# Refining an antibody Fv against a DUF427 domain-containing protein

Our target was a DUF427 domain-containing protein, named for a domain of unknown function. The site combined strands with neighbouring loops, and it mixed aromatic side chains with charged and polar ones.

Here is the target sequence: MGNKNSRPSAKSGGASMKSASWNGATLASSDKTEVVEGNQYFPPESLKREYLEASTTTSTCPWKGQAHYYNLKVDGKVNKDAAFYYPQPKDAAKQIKDHVAFWKGVTVK

The binder was an antibody Fv, made of heavy-chain (HC) and light-chain (LC) variable domains, and it began as: VH: QVQLQESGPGLVKPSQTLSLTCSFSGFSLSSDKYSVGWIRQPSGKGLEWLAYIINEDYKYYNPSLKSRLTISKDTSKNQVSLKITSVTAADTAVYFCARIDHDRFAYWGQGTLVTVSS VL: DIQMTQSTSSLSASVGDRVTITCRASQRIDNNLAWYQQKPGKAVKLLIYYASNLQSGVPSRFSGSGSGTDYTLTISSLQQEDFATYFCQQHSSYTATFGQGTKLEIK

This is the structural model for those sequences.
Amino acid sequence: MGNKNSRPSAKSGGASMKSASWNGATLASSDKTEVVEGNQYFPPESLKREYLEASTTTSTCPWKGQAHYYNLKVDGKVNKDAAFYYPQPKDAAKQIKDHVAFWKGVTVK
Amino acid sequence: QVQLQESGPGLVKPSQTLSLTCSFSGFSLSSDKYSVGWIRQPSGKGLEWLAYIINEDYKYYNPSLKSRLTISKDTSKNQVSLKITSVTAADTAVYFCARIDHDRFAYWGQGTLVTVSS
Amino acid sequence: DIQMTQSTSSLSASVGDRVTITCRASQRIDNNLAWYQQKPGKAVKLLIYYASNLQSGVPSRFSGSGSGTDYTLTISSLQQEDFATYFCQQHSSYTATFGQGTKLEIK
């Protein structure tokens, strides 16, 4: 039986607020992130979508599935493919469905 | 800081089971948060991936070695272990463990040499 | 298995040189490729992930490029500490596979 990742409950009884920021803007803030492989995955409802632009970039993880990307746009500056998510995750990663993680210079605290 | 350290027997006789342990500091394992893999390198040769574990329900093995490998995670001891049954001289190598961050081996231990010799 | 081929096993260069190391996959891997540096007696170090992204703490003289099946690691101005063996590795399948390595030696 695989990971039961379809439950969108809080991770623990001592929820910690996490935020992602880049170029002076807060991109996401939530106490309901999921941590996978050292990345904070923010729930889709926590995203500041005005800073996100869809990218055509994809990549494939054997156990997470196909990743899709966003570019970040803040005050005229662009950070290409700096956010990623899994819209159709495999069973091992179902808990991060549509959650967004950040890399490429985004600060997550 | 994130650190990994391999521990193994040094010397194993042919046909025995090789047992390896990876210990961690700077982070805590959980069944669902961190993936760890094992890679080996025979002397003067390339790297060969052996296995990785996400949790007890999701383990992946190199197909050429799958019948001889068992990987497990012990979160109470903050450890991952690997067993290789029925070893031969071809299993002589330096064995590394590594933590996986977004599909790559981001943090490695320094390796432990295992020699299979009669 | 996806085979990773580094056609050059050893390469000689001098400090200051621009060096390129190539890696070819037996099928498309769609940028699911990492580069590693190995020195004798030391932990393996991740340099480049997802074909072109520089790992934190890695000097900017390292860069990666490529697409499809063909990938390149470039060192723009070789330093003394860069003499090492370099491996590529694909993440496109559950079975991670590595190139055979390219040893970069001082000329």

Every structure here was modelled and every verdict on binding was predicted from those models, with nothing measured. Binder residues carry HC or LC, and numbering runs sequentially along each chain rather than by an antibody scheme.

At the outset, the HC loops lay against target E37, W63, F84 and W103, while the LC covered target T57 to T60 and reached target K104. Each round changed the parent sequence, meaning the best design up to that point.

## Round 1: LC N32H

We begin in CDR-L1, where LC N32 rested against target S59 and hydrogen-bonded to the backbone of target T60. Replacing it with histidine had an essentially neutral predicted effect, so the parent sequence stayed.

Histidine kept the packing but lost the hydrogen bond. The pose shifted, LC Y50 reached target D81, and HC D103 lost its salt bridge to target K64. These gains and losses may have cancelled.

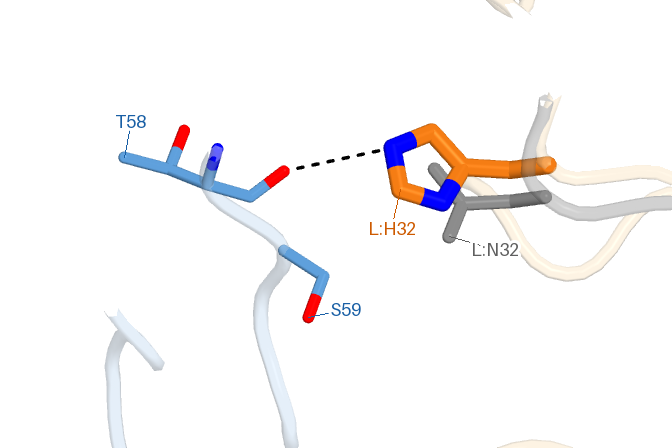
LC N32H near target T58 and S59, with the old side chain in gray, the new one in orange and target residues in blue. Only one of the repeated predictions is pictured each time, with dashes for its possible hydrogen bonds; only those that persist from model to model count as bonds in the text.

## Round 2: HC D101N

In CDR-H3, HC D101 only grazed target E37. The predicted effect of changing it to asparagine was positive, and this variant became the parent sequence.

The new amide hydrogen-bonded to target N39, although the salt bridge between HC D103 and target K64 disappeared. Asparagine has nearly the shape of aspartate but is uncharged and can donate hydrogen bonds, which probably suited a position beside the acidic target E37.

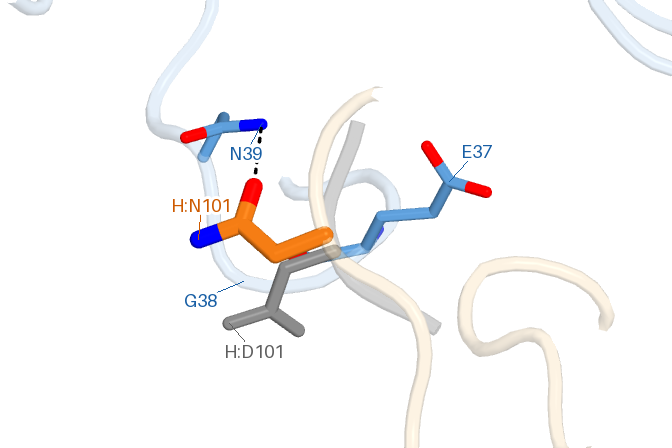
HC D101N beside target E37, G38 and N39.

## Round 3: HC R99I, HC I100K and HC H102I

Three CDR-H3 substitutions came together. HC R99 and HC I100 had scarcely met target E37, whereas HC H102 hydrogen-bonded to target E37 and Y69 and lay against target F84 and W103. The predicted effect was strongly negative, and the set was discarded.

The variant could not be placed reliably on the target. Losing the well-connected histidine was a plausible cause, but either of the other substitutions could have disturbed the loop.

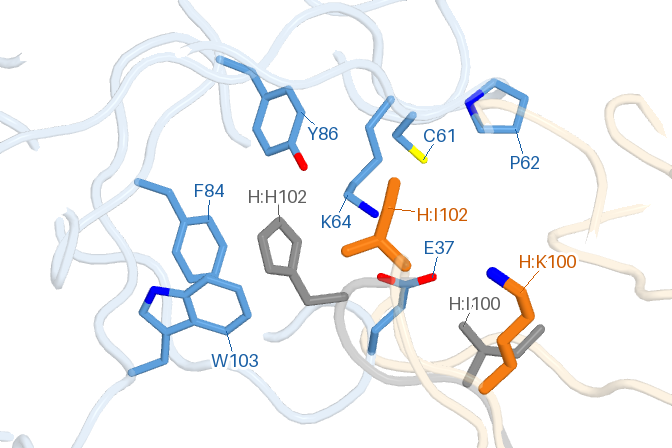
HC H102I and HC I100K, overlaid on the parent's pose, among target E37, F84, Y86 and W103.

## Round 4: HC Y60E

HC Y60, in CDR-H2, leaned on target W63. Exchanging its ring for glutamate gave a positive predicted effect, and the substitution was carried forward.

HC E60 formed a salt bridge with target K90. Hydrogen bonds also appeared from HC D103 to target Y69, and from LC N32 and LC H91 to the target backbone. Charge pairing likely helped, perhaps together with a better seating of both chains.

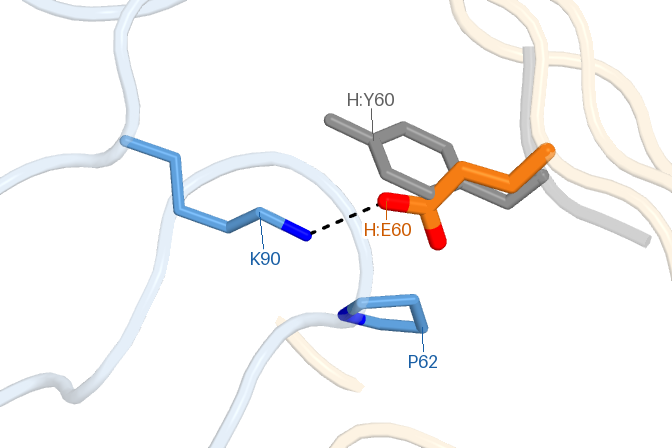
HC Y60E with target P62 and K90.

## Round 5: HC N101Q

HC N101 held the hydrogen bond to target N39, and glutamine offered the same amide on a side chain one carbon longer. Here the predicted effect was sharply negative, so asparagine remained.

Glutamine merely brushed target E37, the bond to target N39 was gone, and neighbouring HC H102 lost hydrogen bonds to target K64 and Y86. Apparently the amide needed precise placement, and the extra length unsettled the loop.

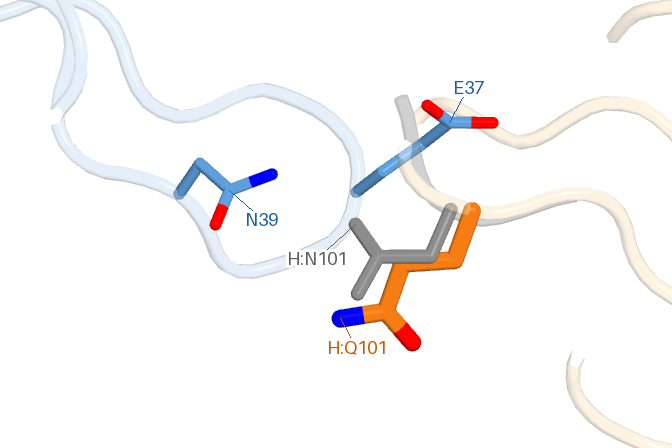
HC N101Q next to target E37 and N39.

## Round 6: HC Y52T

This substitution put threonine in place of HC Y52, a CDR-H2 residue that sat against target P62. Its predicted effect was negative, and the parent sequence kept tyrosine.

Threonine found no lasting contact with the target. HC E60 moved against target P62, but HC I100 came off it. Aromatic rings pack well against proline, and threonine was probably too short to do the same job.

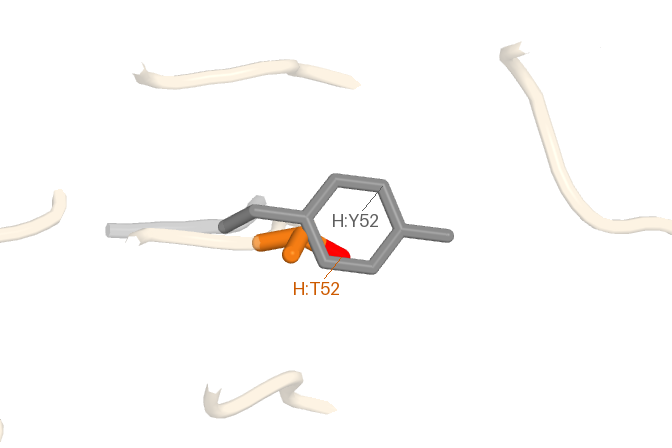
A close-up of HC Y52T, with no target residue near enough to be drawn.

## Round 7: HC I100L

By now HC I100 also touched target P62. Swapping it for its isomer, leucine, was about neutral in predicted effect and was not adopted.

Leucine made the same contact, suggesting that the branching of this hydrophobic side chain mattered little.

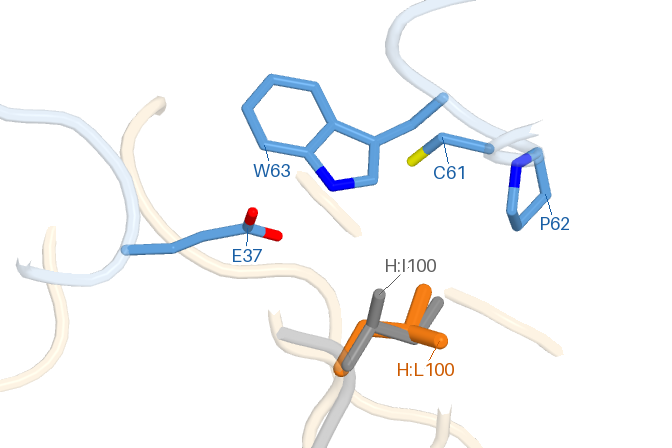
HC I100L alongside target E37, C61, P62 and W63.

## Round 8: HC K33R

In CDR-H1, HC K33 made a backbone-to-backbone hydrogen bond with target E37. Arginine preserved the charge on a bulkier end group. The predicted effect came out negative, leaving the parent sequence unchanged.

Arginine retained the backbone bond, settled against target W63 and hydrogen-bonded to the backbone of target A92. These contacts did not explain the decline, a reminder that touching more of the target need not improve a design.

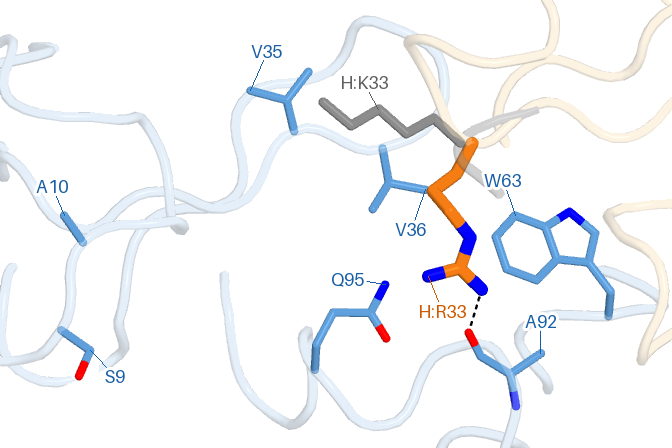
HC K33R among target V35, V36, W63, A92 and Q95.

## Round 9: HC K33G

The same lysine, bonded through its backbone to target E37, was next changed to glycine. This had a large negative predicted effect and was dropped.

The hydrogen bond vanished, leaving only glancing contact with target V36, E37 and W63. Even a backbone interaction can depend on the side chain: glycine's flexibility may have let the loop slip out of its bonding geometry.

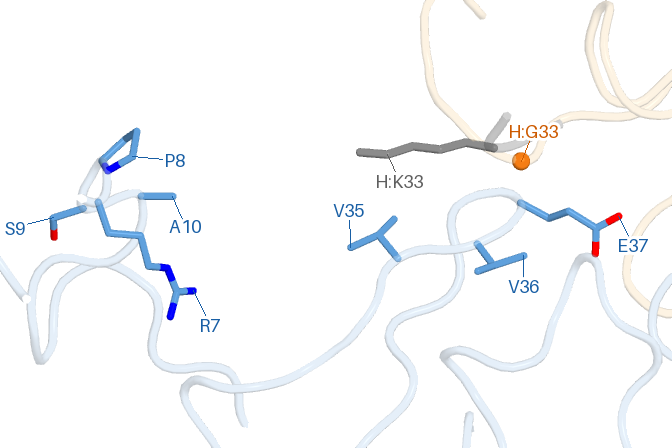
HC K33G with target V35, V36 and E37.

## Round 10: HC K33L

Leucine then replaced HC K33, putting a branched hydrophobic group at the position bonded to target E37. The predicted effect was negative, and lysine stayed.

The backbone bond survived, and leucine nestled against target V36 and W63. Elsewhere, CDR-H3 lost contacts with target S59, P62 and Y86, which may have outweighed the gains. Leucine and arginine both kept the backbone bond and both cost less than glycine, consistent with that bond being valuable.

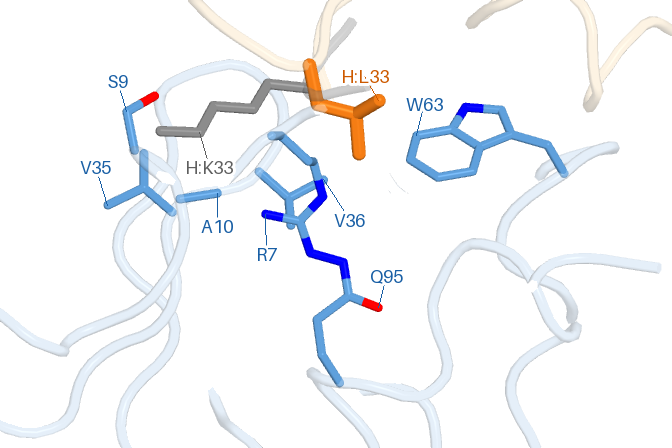
HC K33L near target V35, V36, W63 and Q95.

## Round 11: HC N101R, HC D103N and LC N32V

This round involved both chains. HC N101 bonded to target N39, while HC D103 bonded to target S59 and Y69 and touched target C61. LC N32 lay against target S59 and bonded to the backbone of target T58. Together, the substitutions had a negative predicted effect, and none was kept.

In a shifted pose, HC R101 still reached target N39 and added bonds to the backbone of target E37 and G38. However, HC N103 kept only its bond to target S59, and LC V32 hardly reached that serine. The thinner polar network there may have been responsible, though no single substitution could be blamed.

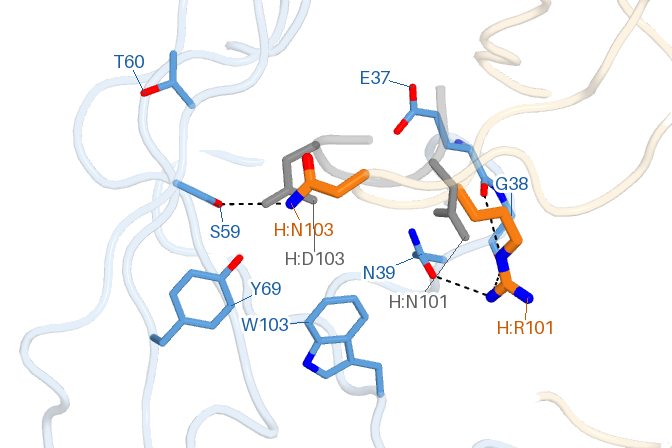
HC D103N and HC N101R with target E37, G38, N39, S59 and Y69.

## Round 12: HC I100R

HC I100, resting on target P62, was now replaced by arginine. A negative predicted effect followed, and the parent sequence stood.

Arginine only skimmed target E37 and the stretch from target T60 to P62, while HC H102 lost contacts with target K64 and Y86. Since leucine had been tolerated, the likely trouble was a long, charged side chain in a place better suited to a compact nonpolar one.

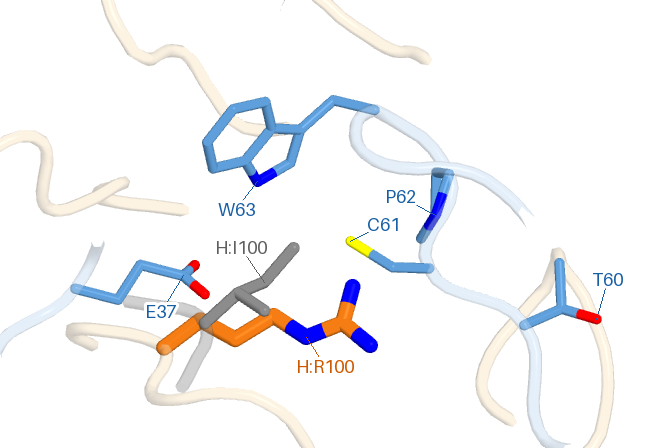
HC I100R beside target E37, T60, C61, P62 and W63.

## Round 13: HC Y58E

Back in CDR-H2, HC Y58 lay across target D91 and A92. With glutamate there, the predicted effect was positive, giving a new parent sequence.

HC E58 kept only the contact with target A92. In CDR-H1, HC D32 now touched target V35, and HC K33 bonded to the backbone of target A92. Glutamate gained no salt bridge, so the benefit may have come from removing a bulky ring and letting the neighbouring loop settle.

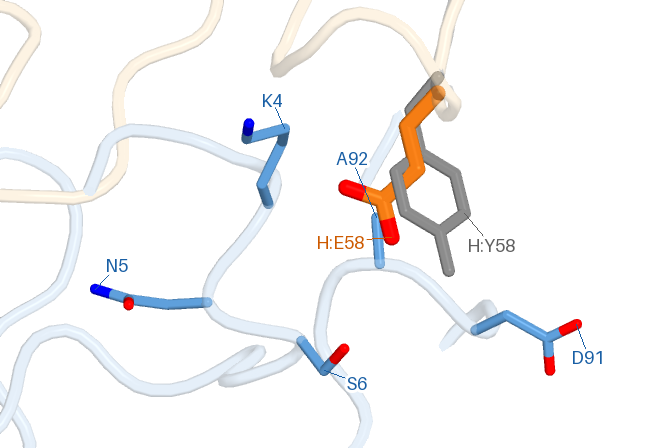
HC Y58E with target K4, N5, S6, D91 and A92.

## Round 14: LC S93G

LC S93, in CDR-L3, had only a faint contact with target T60. Changing it to glycine proved negative in predicted effect, so serine was retained.

Glycine touched target T60 just as faintly, but adjacent LC Y94 lost its contact with target K90, while LC Y50 gained target D81. The serine may have mattered mainly by supporting the loop's shape.

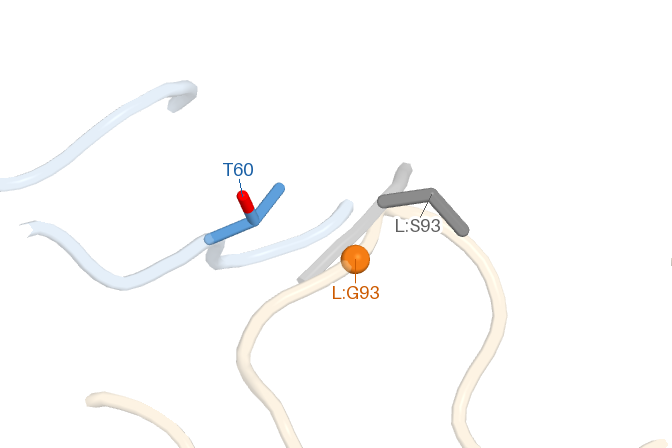
LC S93G next to target T60.

## Round 15: HC D57A, HC N101R and LC Y94Q

Of these positions, HC D57 in CDR-H2 had no stable target contact, HC N101 bonded to target N39, and LC Y94 in CDR-L3 rested against target T60, G65 and K90. The combination's predicted effect was strongly negative, and it went no further.

HC A57 remained out of contact, HC R101 bonded to target G38 and N39, and LC Q94 touched target T60 and P62. The salt bridge from HC E60 to target K90 broke, as did the bond from HC H102 to target E37. Losing hold of target K90 plausibly contributed, but the substitutions were not tested separately.

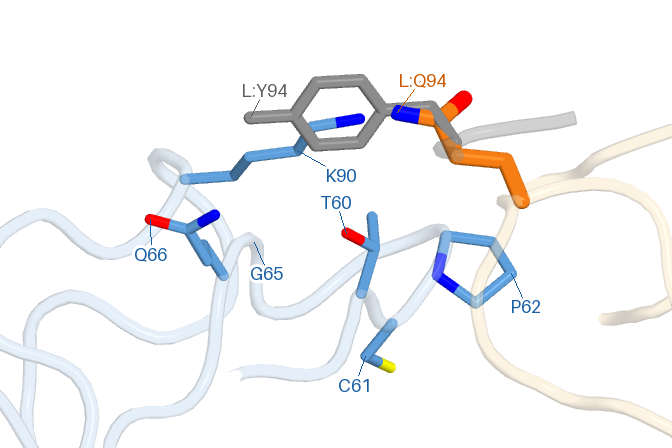
LC Y94Q among target T60, P62, G65 and K90.

## Round 16: HC D32N, HC I100P and LC N32T

Before these substitutions, HC D32 touched target V35 and HC I100 touched target P62. LC N32 met target S59 and bonded to the backbone of target T58. The predicted effect was positive, and all three entered the parent sequence.

HC N32 now lay against target A92 and made a backbone hydrogen bond with target Q95. HC P100 only grazed target E37, and LC T32 stayed on target S59. Nearby, HC S35 bonded to target W63, framework residue HC W49 met target P62, and HC I54 reached target A92, although some other contacts were lost. Proline may have stiffened CDR-H3 while its neighbours repacked, but the credit belonged to the set.

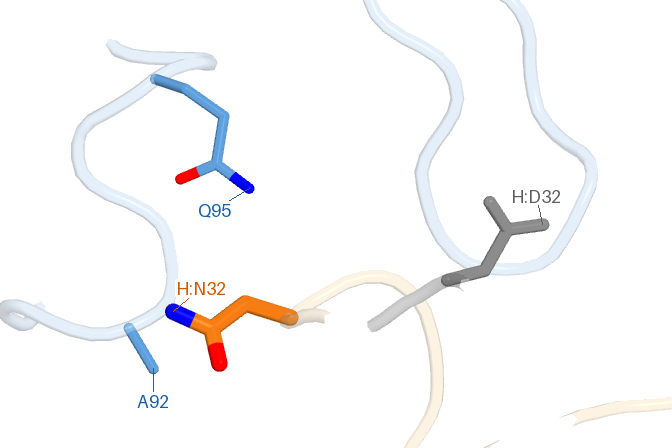
HC D32N with target A92 and Q95.

## Round 17: LC S92H

LC S92, in CDR-L3, hydrogen-bonded through its backbone to target T60. Histidine there had a roughly neutral predicted effect, and the parent sequence did not change.

The bonding to target T60 persisted, and histidine added a bond to the backbone of target T58. The addition brought no evident benefit, suggesting that this position worked chiefly through its main chain.

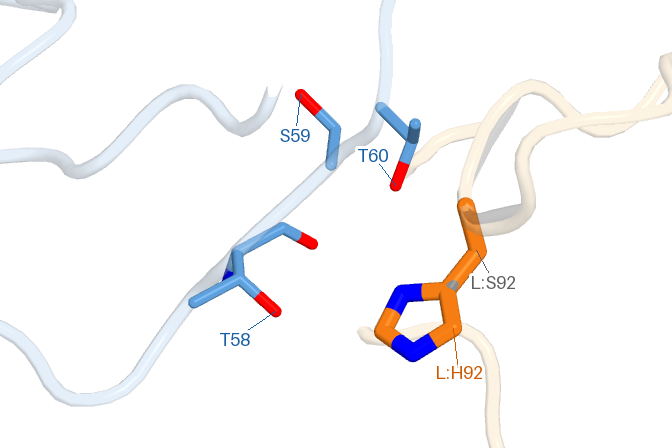
LC S92H alongside target T58, S59 and T60.

## What this target wants from a binder

The best design was the one from round 16, and the overall predicted effect relative to the start was strongly positive. It carried HC D32N, HC Y58E, HC Y60E, HC I100P, HC D101N and LC N32T.

Its sequence was: VH: QVQLQESGPGLVKPSQTLSLTCSFSGFSLSSNKYSVGWIRQPSGKGLEWLAYIINEDEKEYNPSLKSRLTISKDTSKNQVSLKITSVTAADTAVYFCARPNHDRFAYWGQGTLVTVSS VL: DIQMTQSTSSLSASVGDRVTITCRASQRIDNTLAWYQQKPGKAVKLLIYYASNLQSGVPSRFSGSGSGTDYTLTISSLQQEDFATYFCQQHSSYTATFGQGTKLEIK

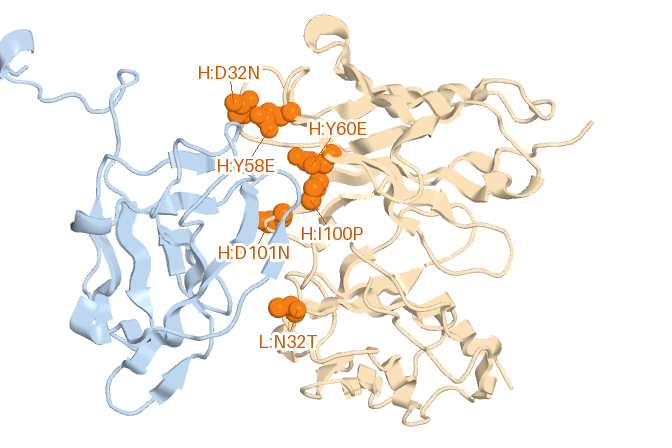
The whole final complex, with the target in pale blue, the binder in pale orange and the side chains that differ from the start as orange spheres.

In this confidently modelled interface, HC H102 lay among target F84, Y86 and W103, and HC N101 bonded to target N39. The predictions favored a short, neutral amide at HC 101 over aspartate or glutamine. They also supported keeping the histidine, though it was only ever replaced alongside other residues.

Around target P62 and W63, they favored tyrosine at HC 52, a compact nonpolar residue at HC 100, and glutamate at HC 60 to pair with target K90. Glutamate also outdid tyrosine at HC 58, despite ending up near the like-charged target D91. Lysine was the preferred residue tried at HC 33, whose backbone held target E37. Across the interface, LC Y49 and LC Y50 covered target W103 and K104, while the CDR-L3 backbone bonded to target T60.

The predictions argued against glycine at HC 33 or LC 93, arginine at HC 100, and a longer side chain at HC 101. Overall, they favored well-placed polar groups and preserved backbone hydrogen bonds over simply adding contacts.